# Mutations in a minibinder against HxsD

The target is the His-Xaa-Ser system protein HxsD from Oxalobacteraceae.

Target sequence: MKMPLVFDENGDVSLYWSLDEARRNIEEIDVRNNEYVAYDAAGRMLTLSVMNDQSIEIKLAEDMPSHAHDLVAALRRYVNSRQARVDLDSLLLVELLQLIDTGKIKN

Starting binder sequence: SENFRGMSPGELRAVIRGKSQRIRELKREMQVLLEKAASPSASAEERKQYRKQAQDLEFEKLDTMDEREQAEAALQ

The predicted pose of the binder on its target:
């Protein structure tokens, strides 16, 4: 599992740099309602589960192919919704993650 | 992946080594393309082309890293 973890909640993207950070910031009700699509930094999908004690388990989805193209598309939509003026079509995945993490939108 | 179950440890180590070599090659090729894109002499169209090529290599690198991780998991 590669950091940061990416949580897309209906186009609202959040990055977390540890499992503990993610658990502190995602809500059990939203997990139960399937509100998140989640990836690691390499575009592998995460499985989210609410445990009996209401804690959240975060795991790599087993036997799933990489979803790196889907992750890039989600990040592009997110940055574009913030009215970014950057040419997003040419950015690498690592550059998109860095842009969101720093909060900067390049001209 | 299913491709790595049933391989001997020697076969798995050979796969891991080959994937590691390919990842290093991809990193180097991506760096060259990004340097070309950053050149003051590159046109806007050339810059876009170089960065698109680097993006394609990034996807291959991510896939190769995932395959290597699967082989490492199968090794033990």
């Amino acid at each position: 599992m590669k950091m940061p973890l990416v949580f897309d909640e209906n186009g609202d993207v959040s990055l977390y740099w540890s499992l503990d950070e993610a658990r502190r910031n995602i809500e059990e009700i939203d997990v139960r309602n399937n509100e998140y699509v989640a990836y690691d930094a390499a575009g592998r999908m995460l499985t989210l589960s609410v445990m009996n004690d209401q804690s959240i388990e975060i795991k790599l989805a087993e036997d799933m192919p990489s979803h790196a193209h889907d992750l890039v598309a989600a990040l592009r939509r997110y940055v574009n919704s913030r009215q970014a003026r950057v040419d997003l079509d040419s950015l690498l995945l690592v550059e998109l993650l860095q842009l969101i993490d720093t909060g900067k939108i390049k001209n | 992946s299913e491709n790595f179950r049933g391989m001997s440890p020697g076969e798995l180590r050979a796969v891991i080594r080959g994937k590691s070599q390919r990842i290093r090659e991809l990193k180097r090729e991506m760096q060259v393309l990004l340097e070309k894109a950053a050149s003051p002499s590159a046109s806007a169209e050339e810059r876009k082309q170089y960065r698109k090529q680097a993006q394609d290599l990034e996807f291959e690198k991510l896939d190769t890293m995932d395959e290597r991780e699967q082989a490492e998991a199968a090794l033990q």

All structures and binding outcomes here are computed predictions, not measurements.

## A54Y and F59Q

The starting binder is the first reference, the design a mutant must outperform to be carried forward. In its second helix, A54 grazes target L92, and F59 rests against target A68, H69 and V72. With A54Y and F59Q, predicted binding is much weaker. The mutant cannot be placed reliably; crowding at 54 or lost aromatic packing at 59 could be responsible.

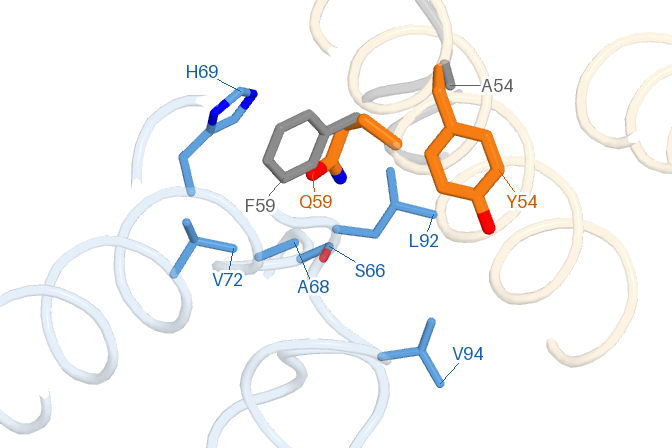
A54Y and F59Q overlaid on the reference pose, with old side chains gray, new ones orange and target residues, including A68, H69, V72 and L92, blue. Dashes in these pictures mark polar contacts in a single prediction; only those that persist from model to model count as bonds in the text.

## F59L and E69Y

F59L shrinks the same phenylalanine, while E69Y replaces the binder glutamate that forms a salt bridge with target R44. Predicted affinity falls. The new contacts are uncertain, and losing either the ring or the charge pair may contribute.

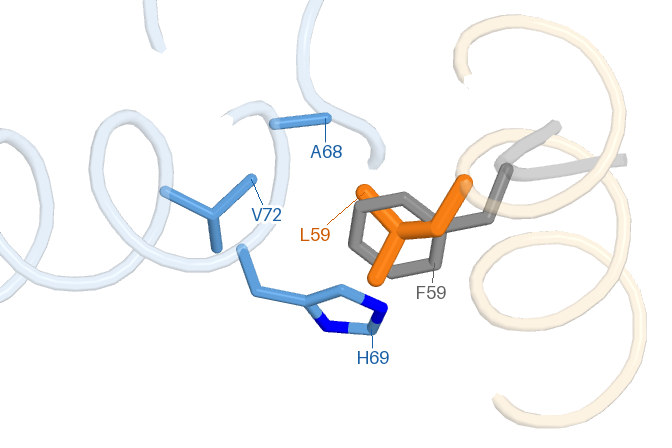
F59L beside target A68, H69 and V72.

## M30F

M30F changes a methionine in the binder's first helix that lightly contacts target L92. The mutant is a poorer predicted binder. Its placement is unclear, but a rigid ring may fit here less easily than a flexible chain.

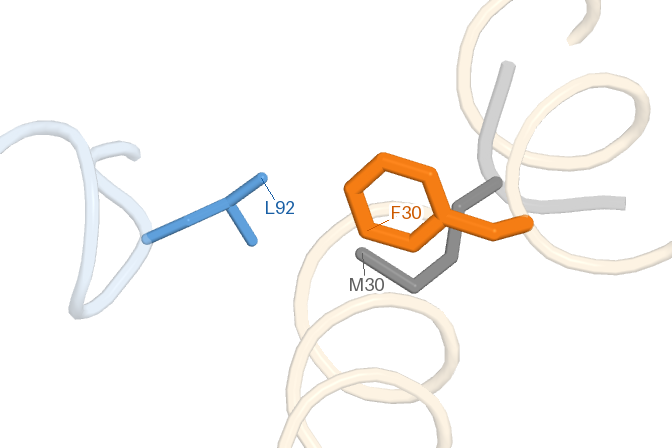
M30F near target L92.

## R51L and E58I

Binder R51 lies against target S90, hydrogen-bonds to its backbone and forms a salt bridge with target E95. Binder E58 contacts target L92 and L93 and hydrogen-bonds to the backbone of L93 and V94. With R51L and E58I, predicted affinity decreases sharply. No dependable complex emerges, plausibly because neither hydrocarbon side chain can supply those polar bonds.

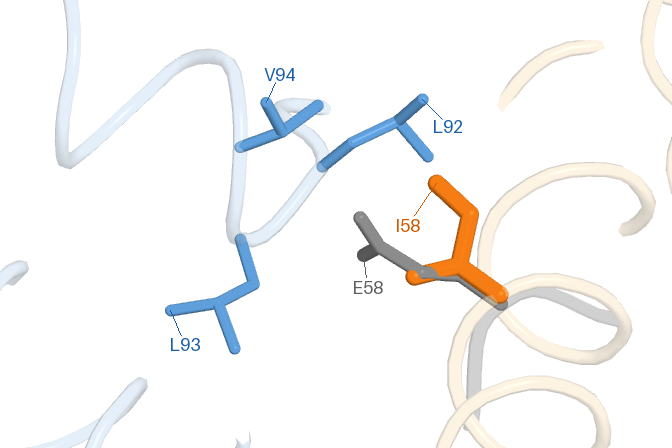
E58I overlaid on the reference pose, with target L92, L93 and V94.

## A54S

A54S adds a hydroxyl to the binder alanine bordering target L92. Predicted binding is far weaker, and the binding geometry is unresolved. So slight a contact does not explain the loss, though serine may destabilize the helix or sit poorly beside leucine.

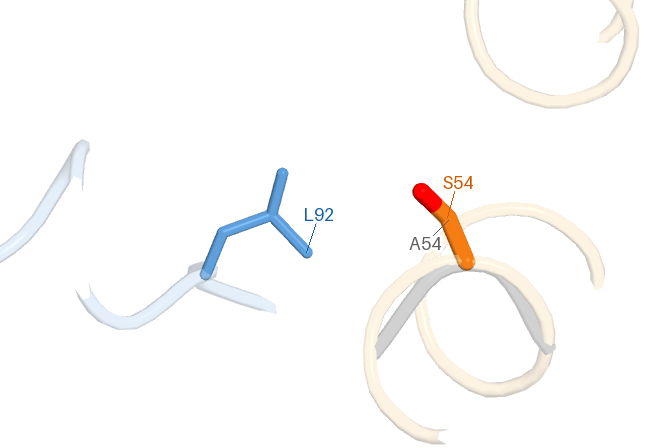
A54S overlaid on the reference pose, near target L92.

## F59T

F59T puts a small polar residue in place of the binder ring that meets target A68, H69 and V72. Predicted affinity falls steeply. The mutant has no reliable placement; threonine is probably too short to cover this largely nonpolar patch.

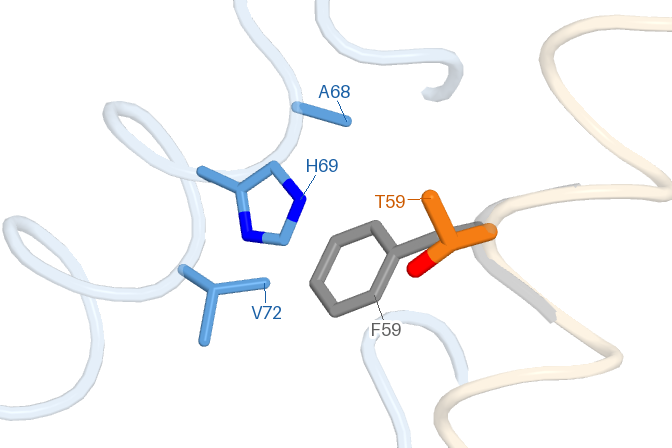
F59T overlaid on the reference pose, with target A68, H69 and V72.

## D66V

D66V replaces an aspartate in the binder's second helix that only brushes target R44. Predicted affinity rises, and this mutant becomes the reference. V66 now sits against R44, probably using the hydrocarbon portion of the arginine while binder E69 pairs with its charge.

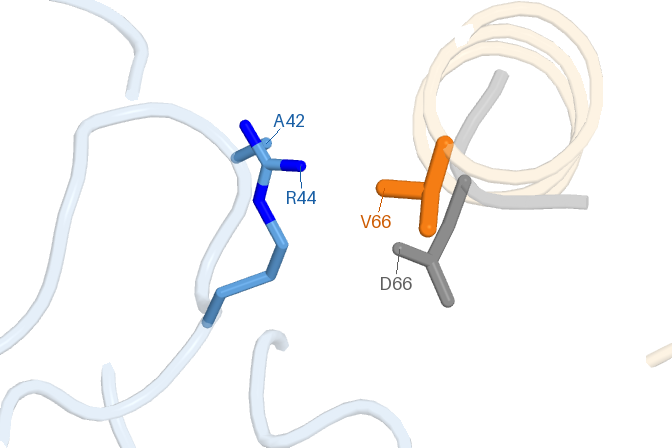
D66V beside target A42 and R44.

## L34R and R51N

L34R puts a charge on a first-helix position that contacts target L92, and R51N shortens the side chain reaching target S90 and E95. This mutant is a much poorer predicted binder. Its contacts cannot be assigned, but charge beside a leucine and a lost salt bridge are both plausible costs.

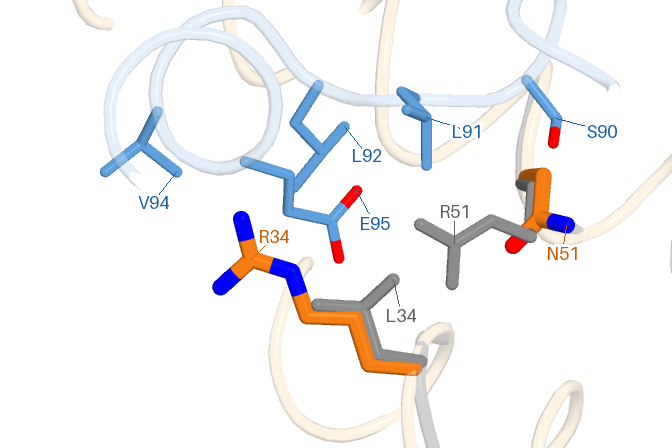
L34R and R51N overlaid on the reference pose, near target S90, L92 and E95.

## R51Q

R51Q alone alters the binder's link to target S90 and E95. Predicted affinity decreases greatly, with no well-defined complex. Glutamine can still donate hydrogen bonds, which suggests that arginine's reach or positive charge is what matters.

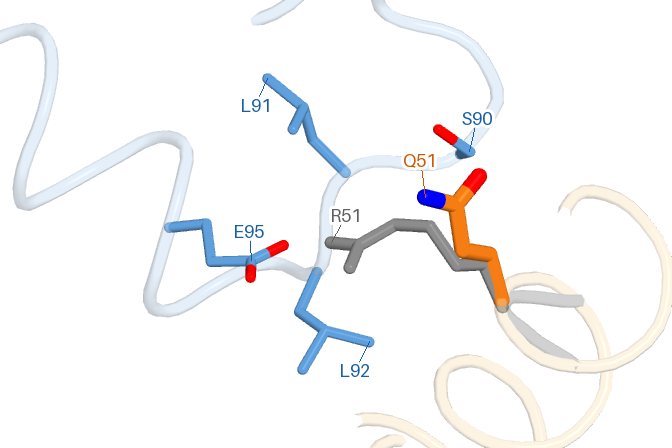
R51Q overlaid on the reference pose, with target S90, L91, L92 and E95.

## D63P

D63P changes a binder aspartate in marginal contact with target S66. Predicted binding is much weaker. The pose is uncertain, and the likely cause lies within the binder: proline lacks a backbone amide hydrogen and may distort the helix carrying most of the interface.

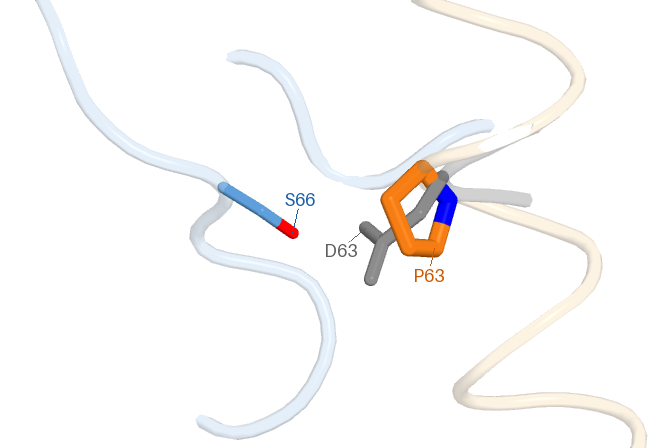
D63P overlaid on the reference pose, near target S66.

## L62W and V66E

L62W enlarges the binder residue touching target A42, and V66E returns an acid to the position against target R44. Predicted affinity falls sharply, and no trustworthy arrangement is found. Tryptophan may be too bulky, or glutamate may undo valine's nonpolar contact; the effects cannot be separated.

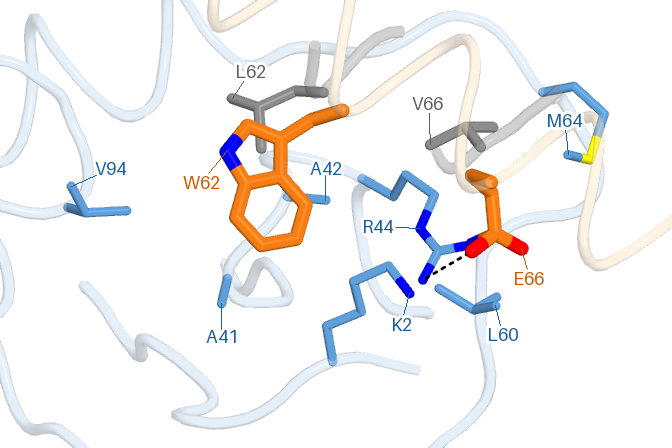
L62W and V66E among target residues including K2, A42 and R44.

## E58F and E69Q

E58F removes the binder carboxylate bonded to the backbone of target L93 and V94. E69Q neutralizes another, which in the current reference pairs with both K2 and R44 of the target. The result is a far poorer predicted binder. Its orientation is unsettled, and lost polar bonds at either site could account for the decline.

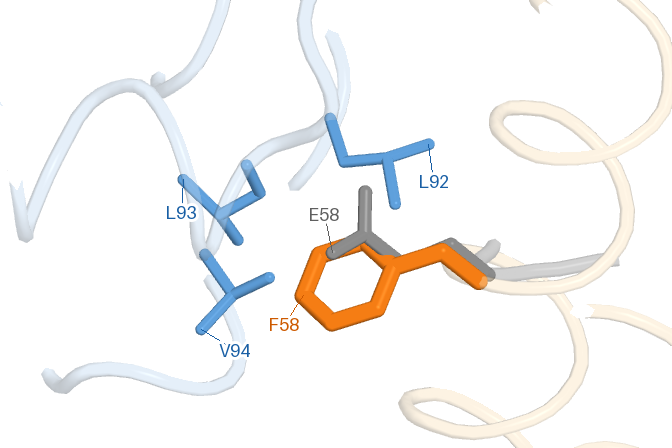
E58F overlaid on the reference pose, with target L92, L93 and V94.

## E58Q

E58Q keeps the size of the binder side chain at target L92, L93 and V94 but converts its acid to an amide. Predicted binding is far weaker. Although the new contacts are unknown, a carboxylate probably accepts hydrogen bonds from neighboring backbone NH groups much better than glutamine's single oxygen can.

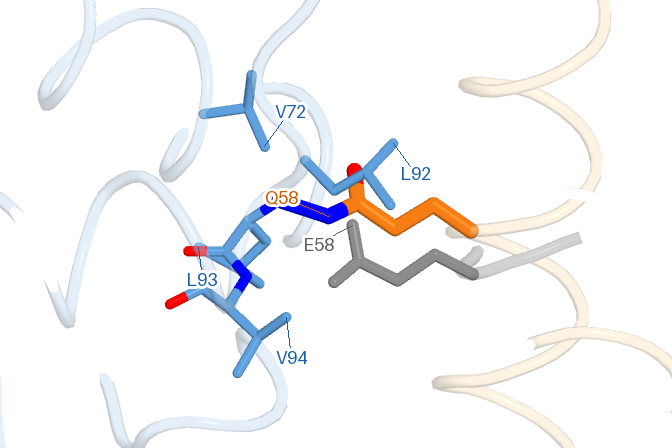
E58Q with target V72, L92, L93 and V94.

## F59V

F59V places a smaller hydrophobic residue at the binder position facing target A68, H69 and V72. Predicted affinity decreases steeply, leaving the pose in doubt. Together with F59T, this suggests that nonpolar character is not enough without the ring's size and shape.

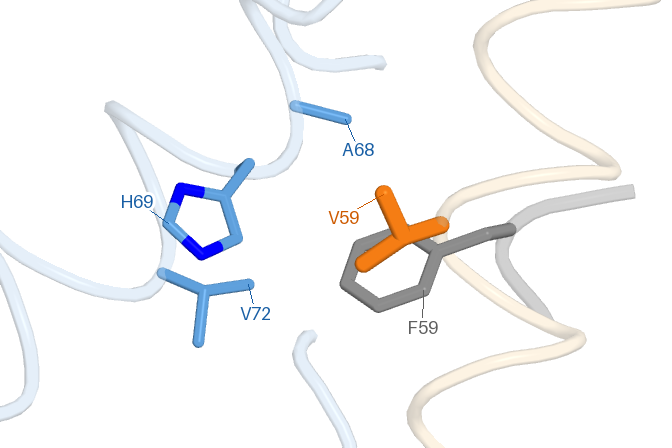
F59V beside target A68, H69 and V72.

## L62I

L62I shifts the branch point of the binder side chain resting on target A42. Predicted affinity increases, and the mutation joins D66V in the reference. I62 keeps the A42 contact and adds target A68, so its shape appears to fit better between these alanines at no extra volume.

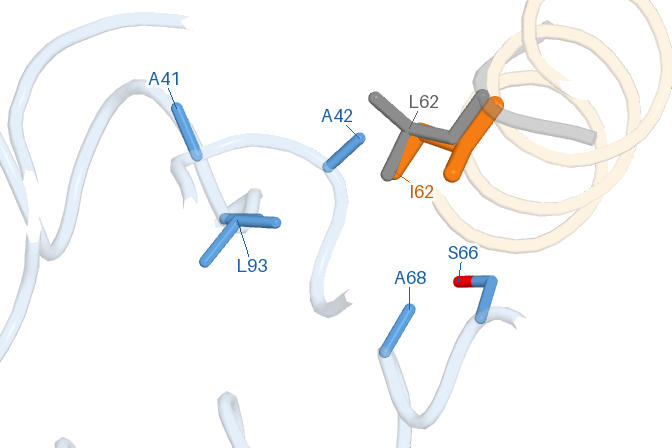
L62I among target residues including A42 and A68.

## R51Q and F59M

R51Q again replaces the arginine at target S90 and E95, while F59M substitutes a flexible chain for the ring at target A68, H69 and V72. Predicted binding is much weaker, without a credible bound arrangement. R51Q was very costly alone, so little can be inferred about methionine.

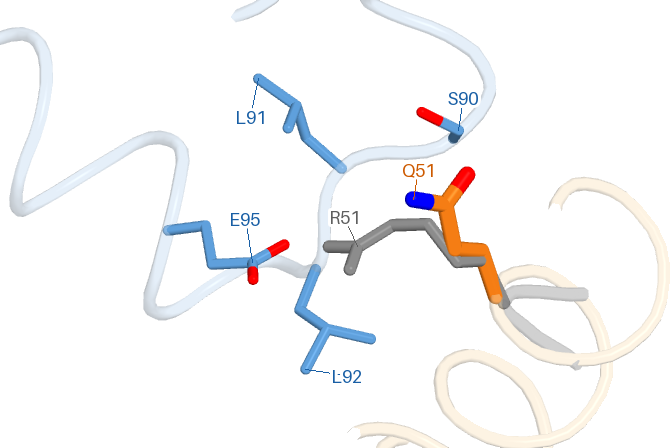
R51Q overlaid on the reference pose, near target S90 and E95.

## V15A and Q55I

V15A trims a first-helix residue with no persistent target contact. Q55I replaces a second-helix glutamine that, in the reference, touches target S90 and L92 and hydrogen-bonds to the backbone of target D89, S90 and L91. Predicted binding is stronger, and both mutations enter the reference.

I55 gives up the hydrogen bonds and nestles against target S90, L91 and L92, while binder M30 gains a firm contact with L92. A fuller hydrophobic cluster around L92 is a likely explanation, although a contribution from V15A cannot be excluded.

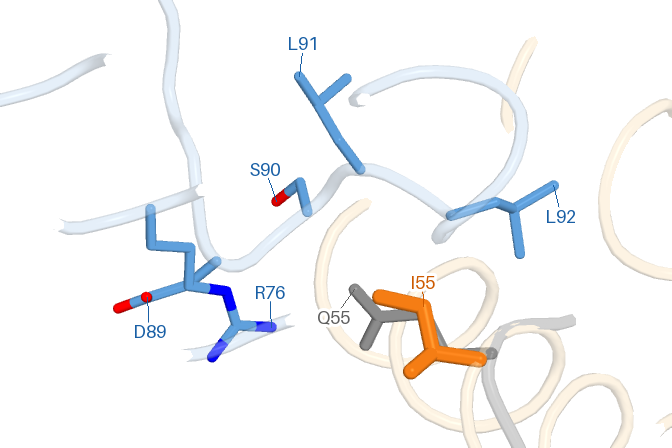
Q55I with target residues including D89, S90, L91 and L92.

## R51H

R51H installs a shorter, mostly neutral side chain where the binder engages target S90 and E95. Predicted affinity falls greatly. H51 retains both the contact with S90 and the backbone hydrogen bond, but the salt bridge to E95 is gone. That charge pair therefore appears central, consistent with the losses in every mutant carrying leucine, asparagine or glutamine here.

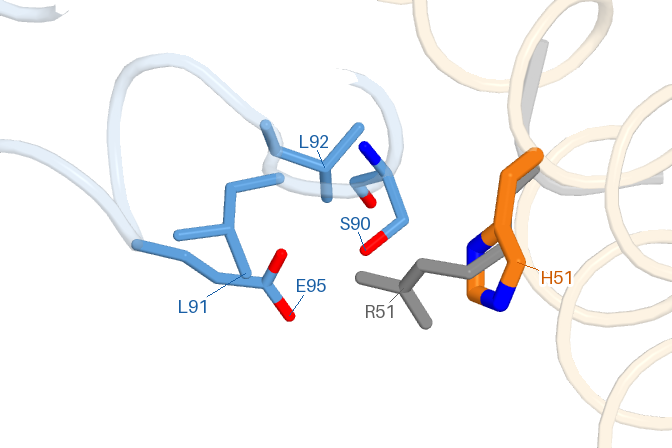
R51H beside target S90, L91, L92 and E95.

## The resulting design

The best design carries V15A, Q55I, L62I and D66V. It is a far better predicted binder than the starting sequence, and its interface is modelled with confidence.

Final sequence: SENFRGMSPGELRAAIRGKSQRIRELKREMQVLLEKAASPSASAEERKQYRKQAIDLEFEKIDTMVEREQAEAALQ

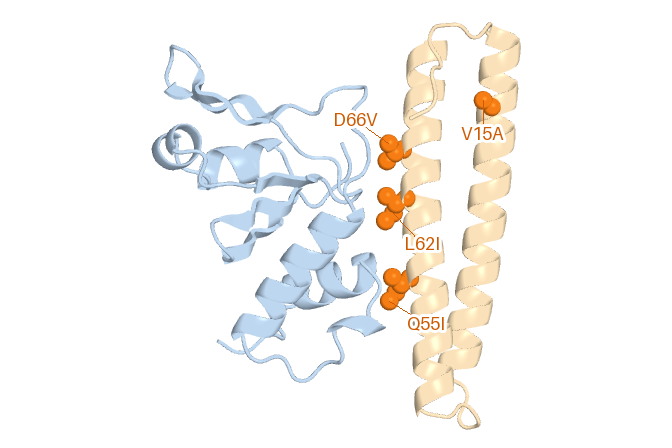
The final complex, with the target pale blue, the binder pale orange and side chains that differ from the start as orange spheres.

## What the predictions favor

The predictions favor a binder helix with three anchors: arginine at 51 to reach target E95, glutamate at 58 to accept hydrogen bonds from the backbone of target L93 and V94, and phenylalanine at 59 to cover target A68, H69 and V72. Single mutations at each sharply lower predicted affinity.

Around these anchors, medium-sized nonpolar side chains are preferred: isoleucine at 62 between target A42 and A68, and valine at 66 against target R44. Binder M30, L34 and I55 surround target L92, and binder E69 pairs with target K2 and R44, though positions 34, 55 and 69 are never changed alone. Binder M65 on target K2 and the salt bridge from binder R5 to target D63 remain untested.

The predictions argue against neutralizing binder position 51 or 58, shrinking 59, replacing A54 with serine or M30 with phenylalanine, and putting proline in the interface helix. Bulky rings at 54 and 62 also look unfavorable, on the weaker evidence of double mutants.